The target is a bacterial type II toxin-antitoxin system HicA family toxin.

Target sequence: MPLKPLPYREVKRRLEAAGFGEVSQKGSHVKFAKSTDEGTRTAIVPRHREITIGTLGSILRQAGISVEEFEGL

Starting antibody Fv, numbered sequentially along its heavy (H:) and light (L:) chains: VH: QVQLVQSGAEVKKPGASVKVSCKASGYNITDFPTHWVRQAPGQGLEWMGYIVAAEGYTEYNQKFKDRVTMTRDTSTSTVYMELSSLRSEDTAVYYCARQNQNPVKSHYWGQGTLVTVSS VL: DVVMTQSPLSLPVTLGQPASISCRSSQSLLPNNGSNNLHWFQQRPGQSPRRLIYKVSKRFSGVPDRFSGSGSGTDFTLKISRVEAEDVGVYYCSQSHNWIITFGGGTKVEIK

A model of the two together, with the target as the first chain:
Amino acid sequence: MPLKPLPYREVKRRLEAAGFGEVSQKGSHVKFAKSTDEGTRTAIVPRHREITIGTLGSILRQAGISVEEFEGL
Amino acid sequence: QVQLVQSGAEVKKPGASVKVSCKASGYNITDFPTHWVRQAPGQGLEWMGYIVAAEGYTEYNQKFKDRVTMTRDTSTSTVYMELSSLRSEDTAVYYCARQNQNPVKSHYWGQGTLVTVSS
Amino acid sequence: DVVMTQSPLSLPVTLGQPASISCRSSQSLLPNNGSNNLHWFQQRPGQSPRRLIYKVSKRFSGVPDRFSGSGSGTDFTLKISRVEAEDVGVYYCSQSHNWIITFGGGTKVEIK
């Protein structure tokens, strides 16, 4: 139930499982996007060996993904 | 309720810099990108870029990329836009705005900050 | 980069008559570009831009039903069914894709 720190590779995998794809990269940050009938969802993900709980929470809110949904990916 | 309150008007000389603040209330600034848009007198709206406050990630309109810097302070719920090497054509009202796809959480604008660049 | 082109630039209208504002994008705002991220803003004289229409045709809360939006792909329209004095101002379309925003040049609506 609670979020845990995760490496970039795992966050990427789960975002891709949710239908997001990599759009671009600037430095150590990667922009992911998903086209939906309601428009484009977007999130910025740092390429870190460990993404902190705080940053992960922000990524999910940017992406419009609930914690529950993310944990099931 | 969501509110974006900007710093006051500024008068600057050519070659100076200006830093405009945008204090947000009613939401966590790490949840949405904050955009900056300017409007010269009698002109249309011009997008300058955005900041994602969680990581300090920015993307700038190519026109401004060498002169604009956007930063934030999450502890004060404030984002900043600094424009350097000012010239008279930079005279404009500068707005911060929150935008995302959720209709009730999108398109909130600050009140605007007039920056006047004159000799 | 997506370029948004509005027409007309100036639209004098008679009170009570309809008004129509066109917005055209240089690229399709459909499938591969996060479709329906076309928005309209109203800026009354001396005020900040005000949110009006989002995602082509949906009105923000508090926006009168005389405002309607339509279109798809590259061609979009804002209509005011019966112009009122308070509708004077400049109307902007915008698109956003992956948080990159492009504005149209604006259409000034004024009473003749």
């Amino acid at each position: 139930m609670p979020l845990k720190p995760l490496p970039y590779r795992e966050v990427k995998r789960r975002l891709e499982a949710a239908g997001f794809g990599e759009v671009s990269q600037k430095g150590s940050h990667v922009k992911f996007a998903k086209s939906t009938d309601e428009g484009t969802r977007t999130a910025i993900v740092p390429r870190h060996r460990e993404i902190t709980i705080g940053t992960l929470g922000s990524i999910l809110r940017q992406a419009g993904i609930s914690v529950e949904e993310f944990e099931g990916l | 309720q969501v509110q974006l309150v900007q710093s006051g008007a500024e008068v600057k000389k050519p070659g100076a810099s200006v830093k405009v603040s945008c204090k947000a209330s009613g939401y966590n600034i790490t949840d949405f990108p904050t955009h900056w848009v300017r409007q010269a007198p009698g002109q249309g709206l011009e997008w300058m870029g955005y900041i994602v406050a969680a990581e300090g990630y920015t993307e700038y309109n190519q026109k401004f990329k060498d002169r604009v810097t956007m930063t934030r302070d999450t502890s004060t719920s404030t984002v900043y836009m600094e424009l350097s090497s000012l010239r008279s054509e930079d005279t404009a009202v500068y707005y911060c705005a929150r935008q995302n796809q959720n209709p009730v959480k999108s398109h909130y604008w600050g009140q605007g900050t007039l920056v006047t660049v004159s000799s | 980069d997506v370029v948004m082109t509005q027409s007309p630039l100036s639209l004098p209208v008679t009170l009570g008559q309809p008004a129509s504002i066109s917005c055209r994008s240089s690229q399709s705002l459909l499938p591969n570009n996060g479709s329906n991220n076309l928005h309209w803003f109203q800026q009354r004289p001396g005020q900040s831009p005000r949110r009006l229409i989002y995602k082509v045709s949906k009105r923000f809360s508090g926006v009168p039903d005389r405002f309607s939006g339509s279109g798809s792909g590259t061609d979009f329209t804002l209509k005011i069914s019966r112009v009122e004095a308070e509708d004077v101002g400049v109307y902007y379309c915008s698109q956003s894709h992956n948080w990159i925003i492009t504005f149209g040049g604006g259409t000034k609506v004024e009473i003749k």

Every structure and effect on binding here is computed from a predicted interface, not measured.

Q: Could you tell me whether H:E59N with L:N36V improves predicted affinity?

A: No, predicted affinity drops sharply. In the starting design, our first template, H:Glu59 in CDR-H2 forms a salt bridge with the target's Lys31, while L:Asn36 in CDR-L1 has no lasting contact. The mutant cannot be placed reliably. Losing the charge pair is a plausible cause, though the mutations are not tested separately.

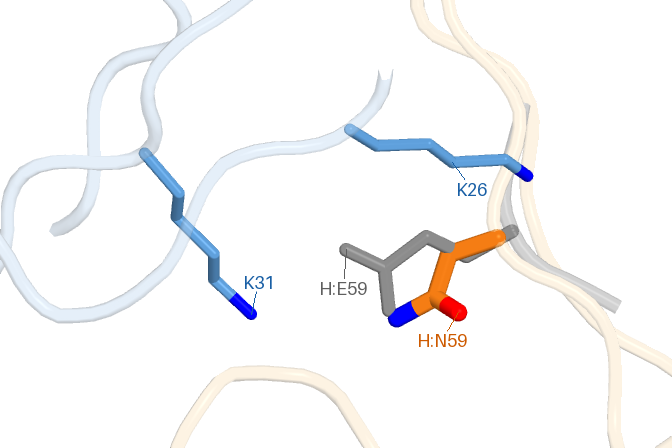
H:E59N near target Lys26 and Lys31, with the old side chain gray, the new one orange and target residues blue. Throughout, dashed lines are the polar contacts of just the one model drawn; a bond that most other predictions lack is treated as absent in the text.

Q: Is complex formation predicted to be favoured or disfavoured by L:N33K with L:S35R?

A: Neither; it is about the same. In CDR-L1, L:Asn33 has no steady partner and L:Ser35 only grazes target Thr36 and Gly39. Neither new positive side chain engages the target, and the template stays.

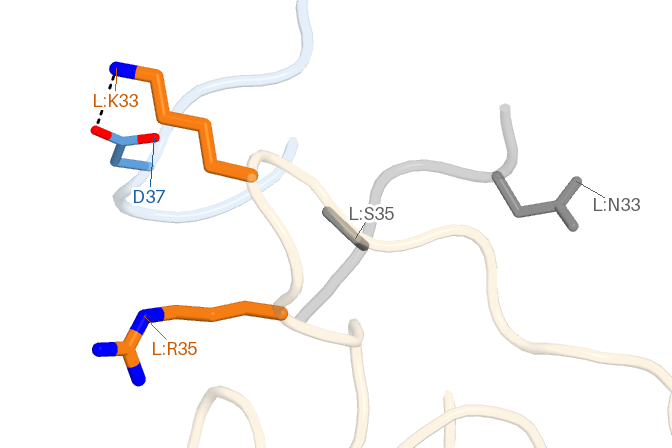
L:S35R and L:N33K near target Asp37, with the old binder laid onto the new pose.

Q: Good or bad for predicted binding: H:E59Y with H:Q101S?

A: Very bad. Tyrosine cannot form the salt bridge to target Lys31, and serine shortens H:Gln101, which rests against target Thr40 from CDR-H3. No dependable pose emerges. Both designs lacking H:Glu59 fare this way, suggesting that its charge matters, although each carries another mutation.

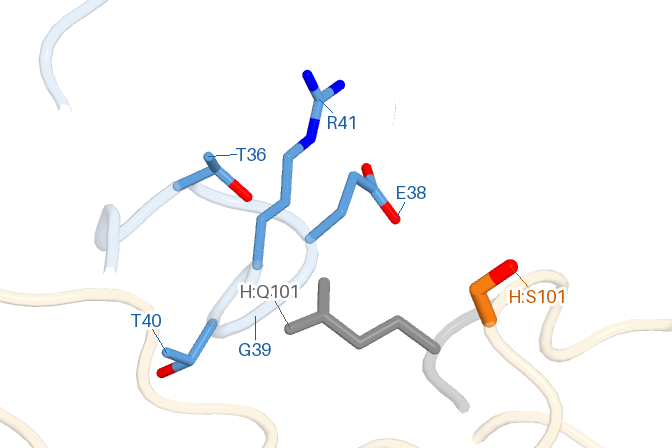
H:Q101S near target Thr36, Glu38, Gly39, Thr40 and Arg41, with the variant laid onto the earlier pose.

Q: Should I expect H:D31W with H:P103T to leave binding intact, or change it?

A: Expect a change for the better. In CDR-H1, H:Trp31 gives up the aspartate's salt bridge to target Arg61 but still lies against that residue, and a broad aromatic ring may suit arginine's flat, charged end. In CDR-H3, H:Thr103 brushes target Glu38, where proline had no steady contact. Both mutations enter the template.

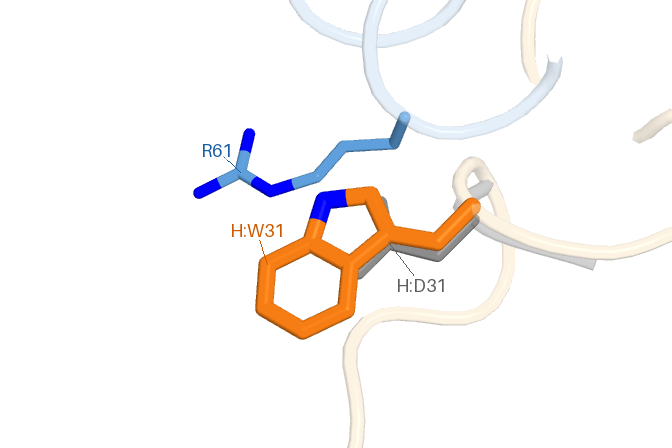
H:D31W beside target Arg61.

Q: Is predicted binding worse or better with H:T30D and H:Y50V?

A: Worse. H:Thr30 in CDR-H1 hydrogen-bonds to target Ser58, whereas aspartate only skims Ser58 and Gln62. H:Tyr50 in CDR-H2 hydrogen-bonds to target Lys31, whereas the short, nonpolar valine finds no partner. L:Lys55 also lets go of target Glu38, and L:Trp99 of Gln62. Any of these losses could contribute.

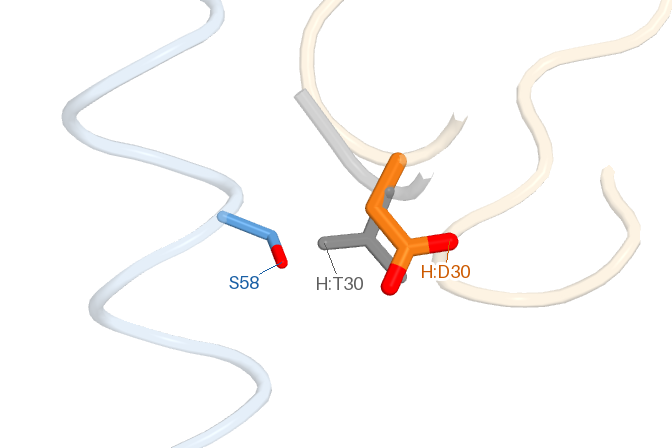
H:T30D beside target Ser58.

Q: Do H:E55W and H:T58S improve predicted affinity?

A: No, it falls steeply, and the model finds no convincing pose. In CDR-H2, H:Glu55 sits against target His29, Pro46 and Thr55, hydrogen-bonding to the histidine and threonine. H:Thr58 bonds to target Lys26 through its backbone, which serine could also do. Tryptophan's bulk is therefore the likelier problem.

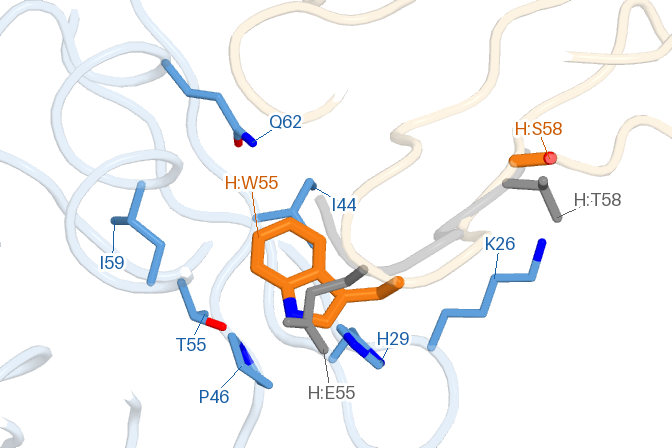
H:E55W and H:T58S with target Lys26, His29, Ile44, Pro46, Thr55, Ile59 and Gln62.

Q: Do H:T58I and L:N33Y favour or disfavour the modelled complex?

A: They disfavour it. H:Ile58 keeps the backbone bond to target Lys26. L:Asn33 leans on target Ser35 in this template, and tyrosine loses that contact, but H:Gln101 gains contacts with target Thr40 and Thr42. These shifts do not clearly explain the decline.

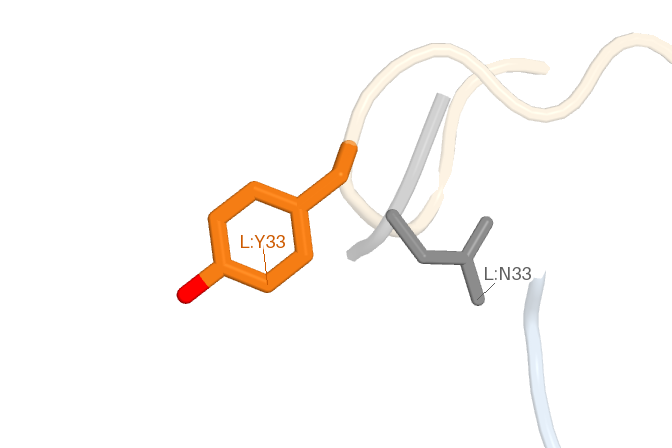
L:N33Y with the old binder laid onto the new pose, and no target residue close enough to draw.

Q: Are H:W31D and H:N102R good or bad for predicted binding?

A: Bad. H:Asp31 restores the salt bridge to target Arg61 at the cost of the aromatic ring. In CDR-H3, H:Asn102 lightly touches the target from Glu38 to Arg41. Arginine instead reaches target Gly64 and bonds to its backbone, but brings positive charge close to Arg41. That repulsion, the missing ring or both may outweigh the new bonds.

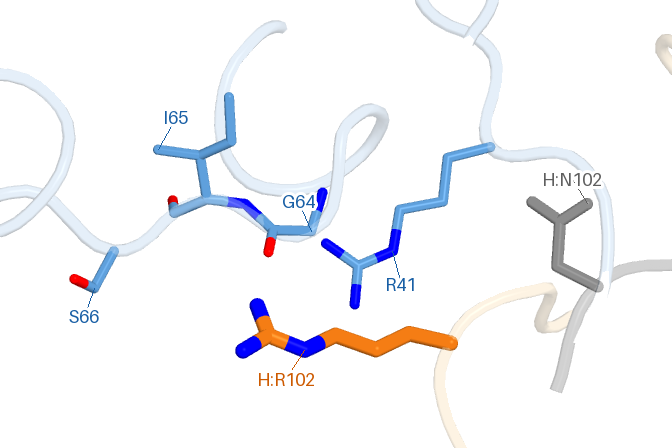
H:N102R with target Arg41, Gly64, Ile65 and Ser66, the old binder laid onto the new pose.

Q: Would you expect L:N37L with L:I100D to preserve binding or change it?

A: Change it, much for the worse. In CDR-L1, L:Leu37 presses against target Gly39, which asparagine only grazed. In CDR-L3, L:Asp100 loses isoleucine's faint contact with target Lys31 and forms no salt bridge. L:Asn98 stops resting on Lys31, and L:Lys55 loses its bond to the target's Glu38 backbone. Such modest losses hardly explain the fall; the mutations may disturb the loops themselves.

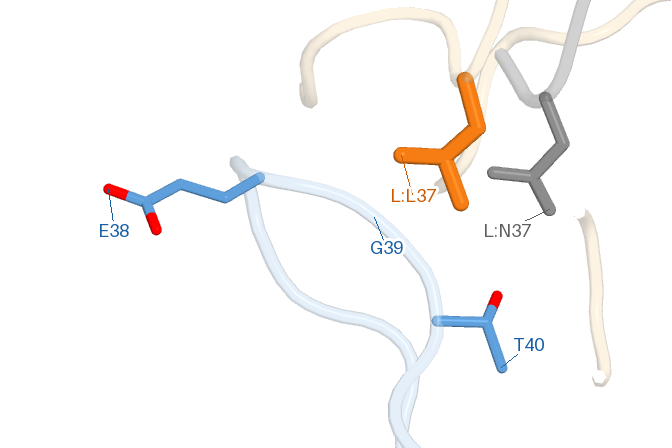
L:N37L near target Glu38, Gly39 and Thr40.

Q: Is modelled binding worse or better with H:E55M and L:W99Y?

A: Far better. H:Met55 gives up glutamate's hydrogen bonds and lies against target His29, Ile44 and Pro46, a largely nonpolar patch that may suit its flexible, uncharged chain. In CDR-L3, L:Tyr99 keeps tryptophan's contacts with target Thr42, Ile44 and Gln62, and adds hydrogen bonds to Gln62 and the Thr42 backbone. H:Gln101 also bonds to that backbone, while H:Tyr50 loses its bond to target Lys31. Both mutations join the template.

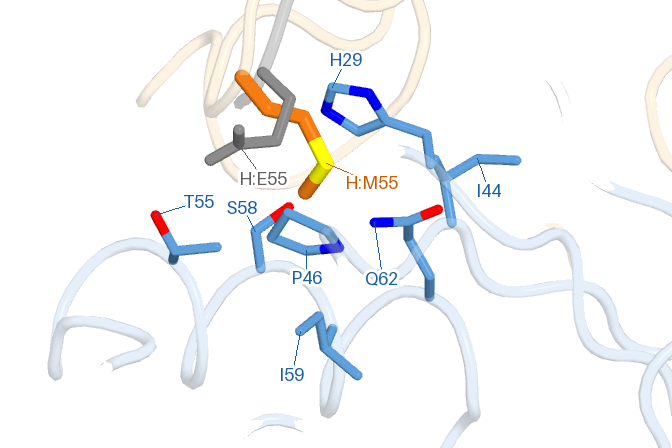
H:E55M with target His29, Ile44, Pro46, Thr55, Ser58, Ile59 and Gln62.

Q: Can you tell me whether L:N98K with L:Y99W improves predicted affinity?

A: No, it drops greatly. L:Lys98 keeps the backbone bond to target Lys31, but trades asparagine's other contacts with Lys31 and Thr42 for ones with Val23 and Ala33. L:Trp99 covers the same target residues as tyrosine without its hydrogen bonds, a plausible cost. The template keeps tyrosine.

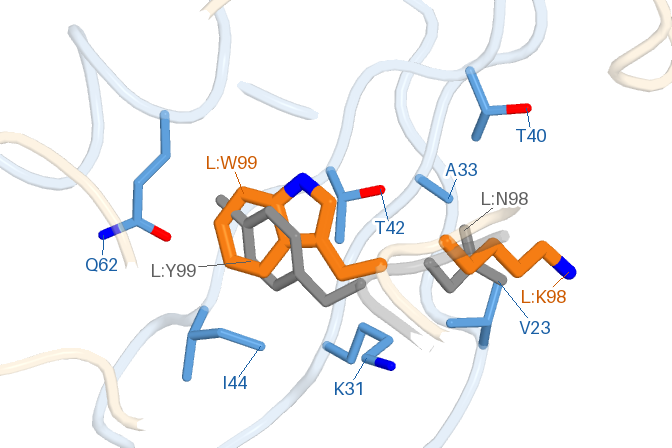
L:N98K and L:Y99W with target Val23, Lys31, Ala33, Thr40, Thr42, Ile44 and Gln62.

Q: Is complex formation predicted to be helped or hindered by L:N33S with L:N98K?

A: Neither, to any clear degree. L:Ser33 has no steady contact, just like the asparagine in this template, and L:Lys98 again reaches target Val23 and Ala33. Since lysine is tolerated here, the previous design's fall probably comes from losing L:Tyr99. Neither mutation is kept.

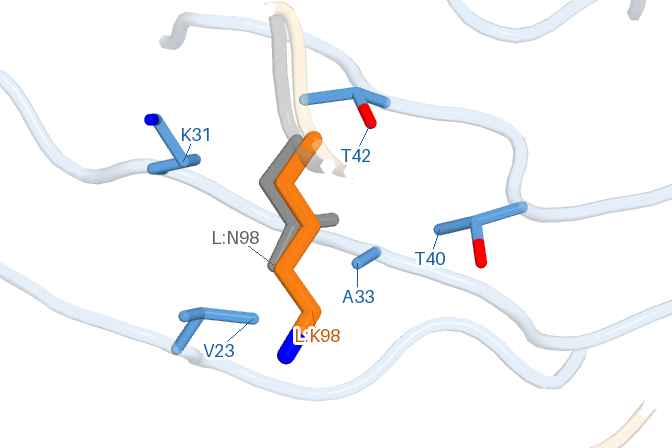
L:N98K with target Val23, Lys31, Ala33, Thr40 and Thr42.

Q: Good or bad for modelled binding: H:Y57F with L:N98Q?

A: Good. In CDR-H2, H:Phe57 keeps tyrosine's contacts with target Lys26, His29 and Ile44, so the hydroxyl seems dispensable. L:Gln98 gives up the bond to target Thr42, reaches Val23 and Ala33, and keeps the backbone bond to Lys31. Lysine does this too without a gain, so glutamine's neutrality or the phenylalanine may make the difference. Both enter the template.

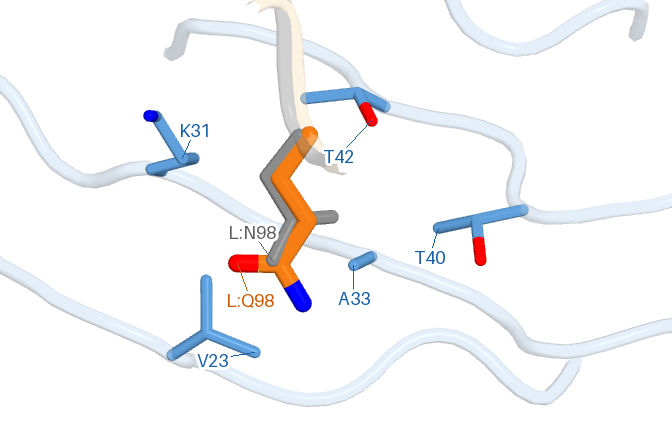
L:N98Q with target Val23, Lys31, Ala33, Thr40 and Thr42.

Q: Should I expect H:T30A with H:M55F to leave binding as it is?

A: No, expect it to worsen. H:Ala30 retains the backbone bond to target Ser58, and H:Phe55 keeps methionine's partners while adding target Thr55. The contacts alone do not explain this. A rigid ring may fit poorly here, as the tryptophan design also suggests, but the alanine could contribute.

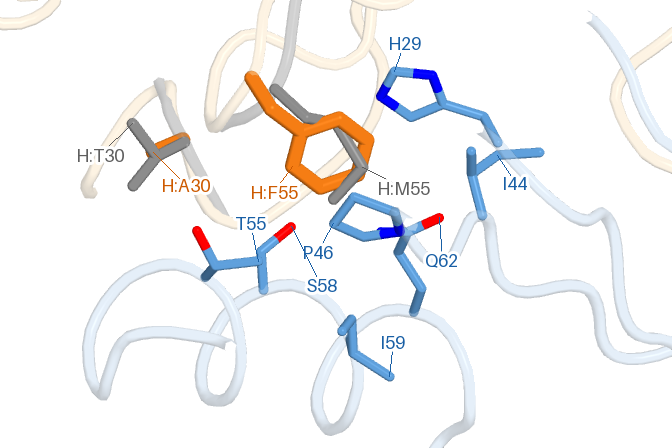
H:M55F and H:T30A with target His29, Ile44, Pro46, Thr55, Ser58, Ile59 and Gln62.

Q: Is predicted binding worse or better with H:F57S and L:G34R?

A: Far worse, with no trustworthy pose. Serine removes the ring that covers target Lys26, His29 and Ile44. Arginine puts a long, charged chain in CDR-L1, where L:Gly34 just brushes target Thr40. Lost packing or a strained loop could each account for it.

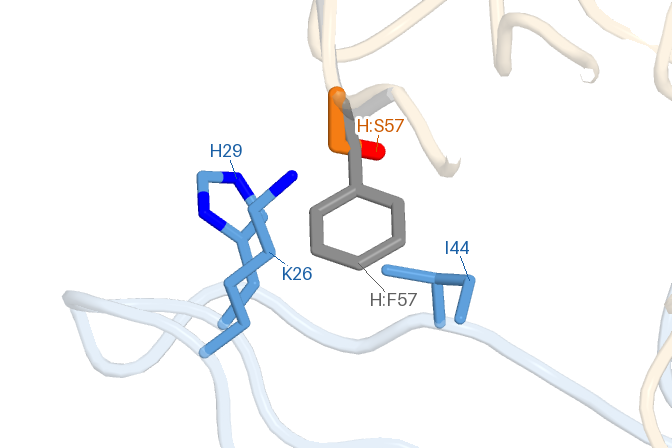
H:F57S near target Lys26, His29 and Ile44, with the variant laid onto the earlier pose.

Q: Do H:F32Y and H:Y50D raise predicted affinity?

A: No, it drops heavily and the pose becomes uncertain. H:Phe32 in CDR-H1 lies against target Arg61, where an added hydroxyl may not fit. H:Tyr50 now only grazes target Lys31 and Ile44, yet both designs replacing it do poorly, so its ring may support the binding site. Neither mutation is isolated.

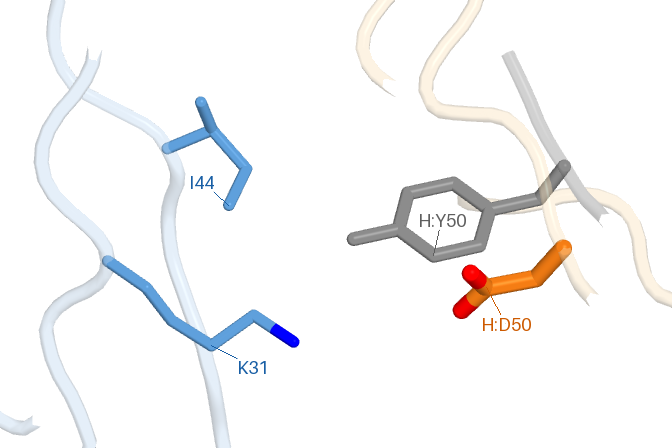
H:Y50D near target Lys31 and Ile44.

The best design carries H:D31W, H:E55M, H:Y57F, H:P103T, L:N98Q and L:W99Y. It has a confidently modelled interface and is predicted to bind far better than the start.

Its sequence: VH: QVQLVQSGAEVKKPGASVKVSCKASGYNITWFPTHWVRQAPGQGLEWMGYIVAAMGFTEYNQKFKDRVTMTRDTSTSTVYMELSSLRSEDTAVYYCARQNQNTVKSHYWGQGTLVTVSS VL: DVVMTQSPLSLPVTLGQPASISCRSSQSLLPNNGSNNLHWFQQRPGQSPRRLIYKVSKRFSGVPDRFSGSGSGTDFTLKISRVEAEDVGVYYCSQSHQYIITFGGGTKVEIK

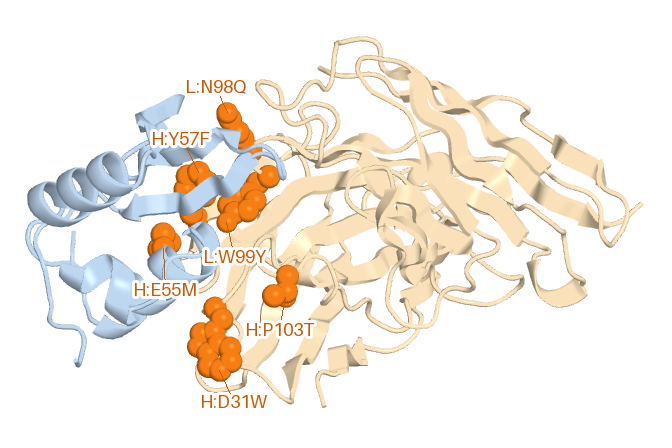
The whole final complex, with the target pale blue, the binder pale orange and side chains that differ from the start as orange spheres.

The predictions favour covering the target's His29, Ile44 and Pro46 with nonpolar side chains: flexible H:Met55 and aromatic H:Phe57, with H:Val52 also against Ile44. The best-supported single choice is L:Tyr99, which combines packing with hydrogen bonds to target Gln62 and the Thr42 backbone. Beside it, neutral L:Gln98 reaches target Val23 and Ala33, while the rings of H:Trp31 and H:Phe32 meet target Arg61.

Around these, the favoured designs keep H:Glu59 paired with target Lys31 and L:Lys58 with target Glu38. H:Thr30, H:Thr58 and L:Gln98 use their backbones to bond to target Ser58, Lys26 and Lys31, respectively.

Because mutations come in pairs, the warnings are inferences. The predictions argue against removing the charge of H:Glu59, placing rings at H:55, shrinking H:50 or H:57, returning tryptophan to L:99, or bringing positive charge near target Arg41.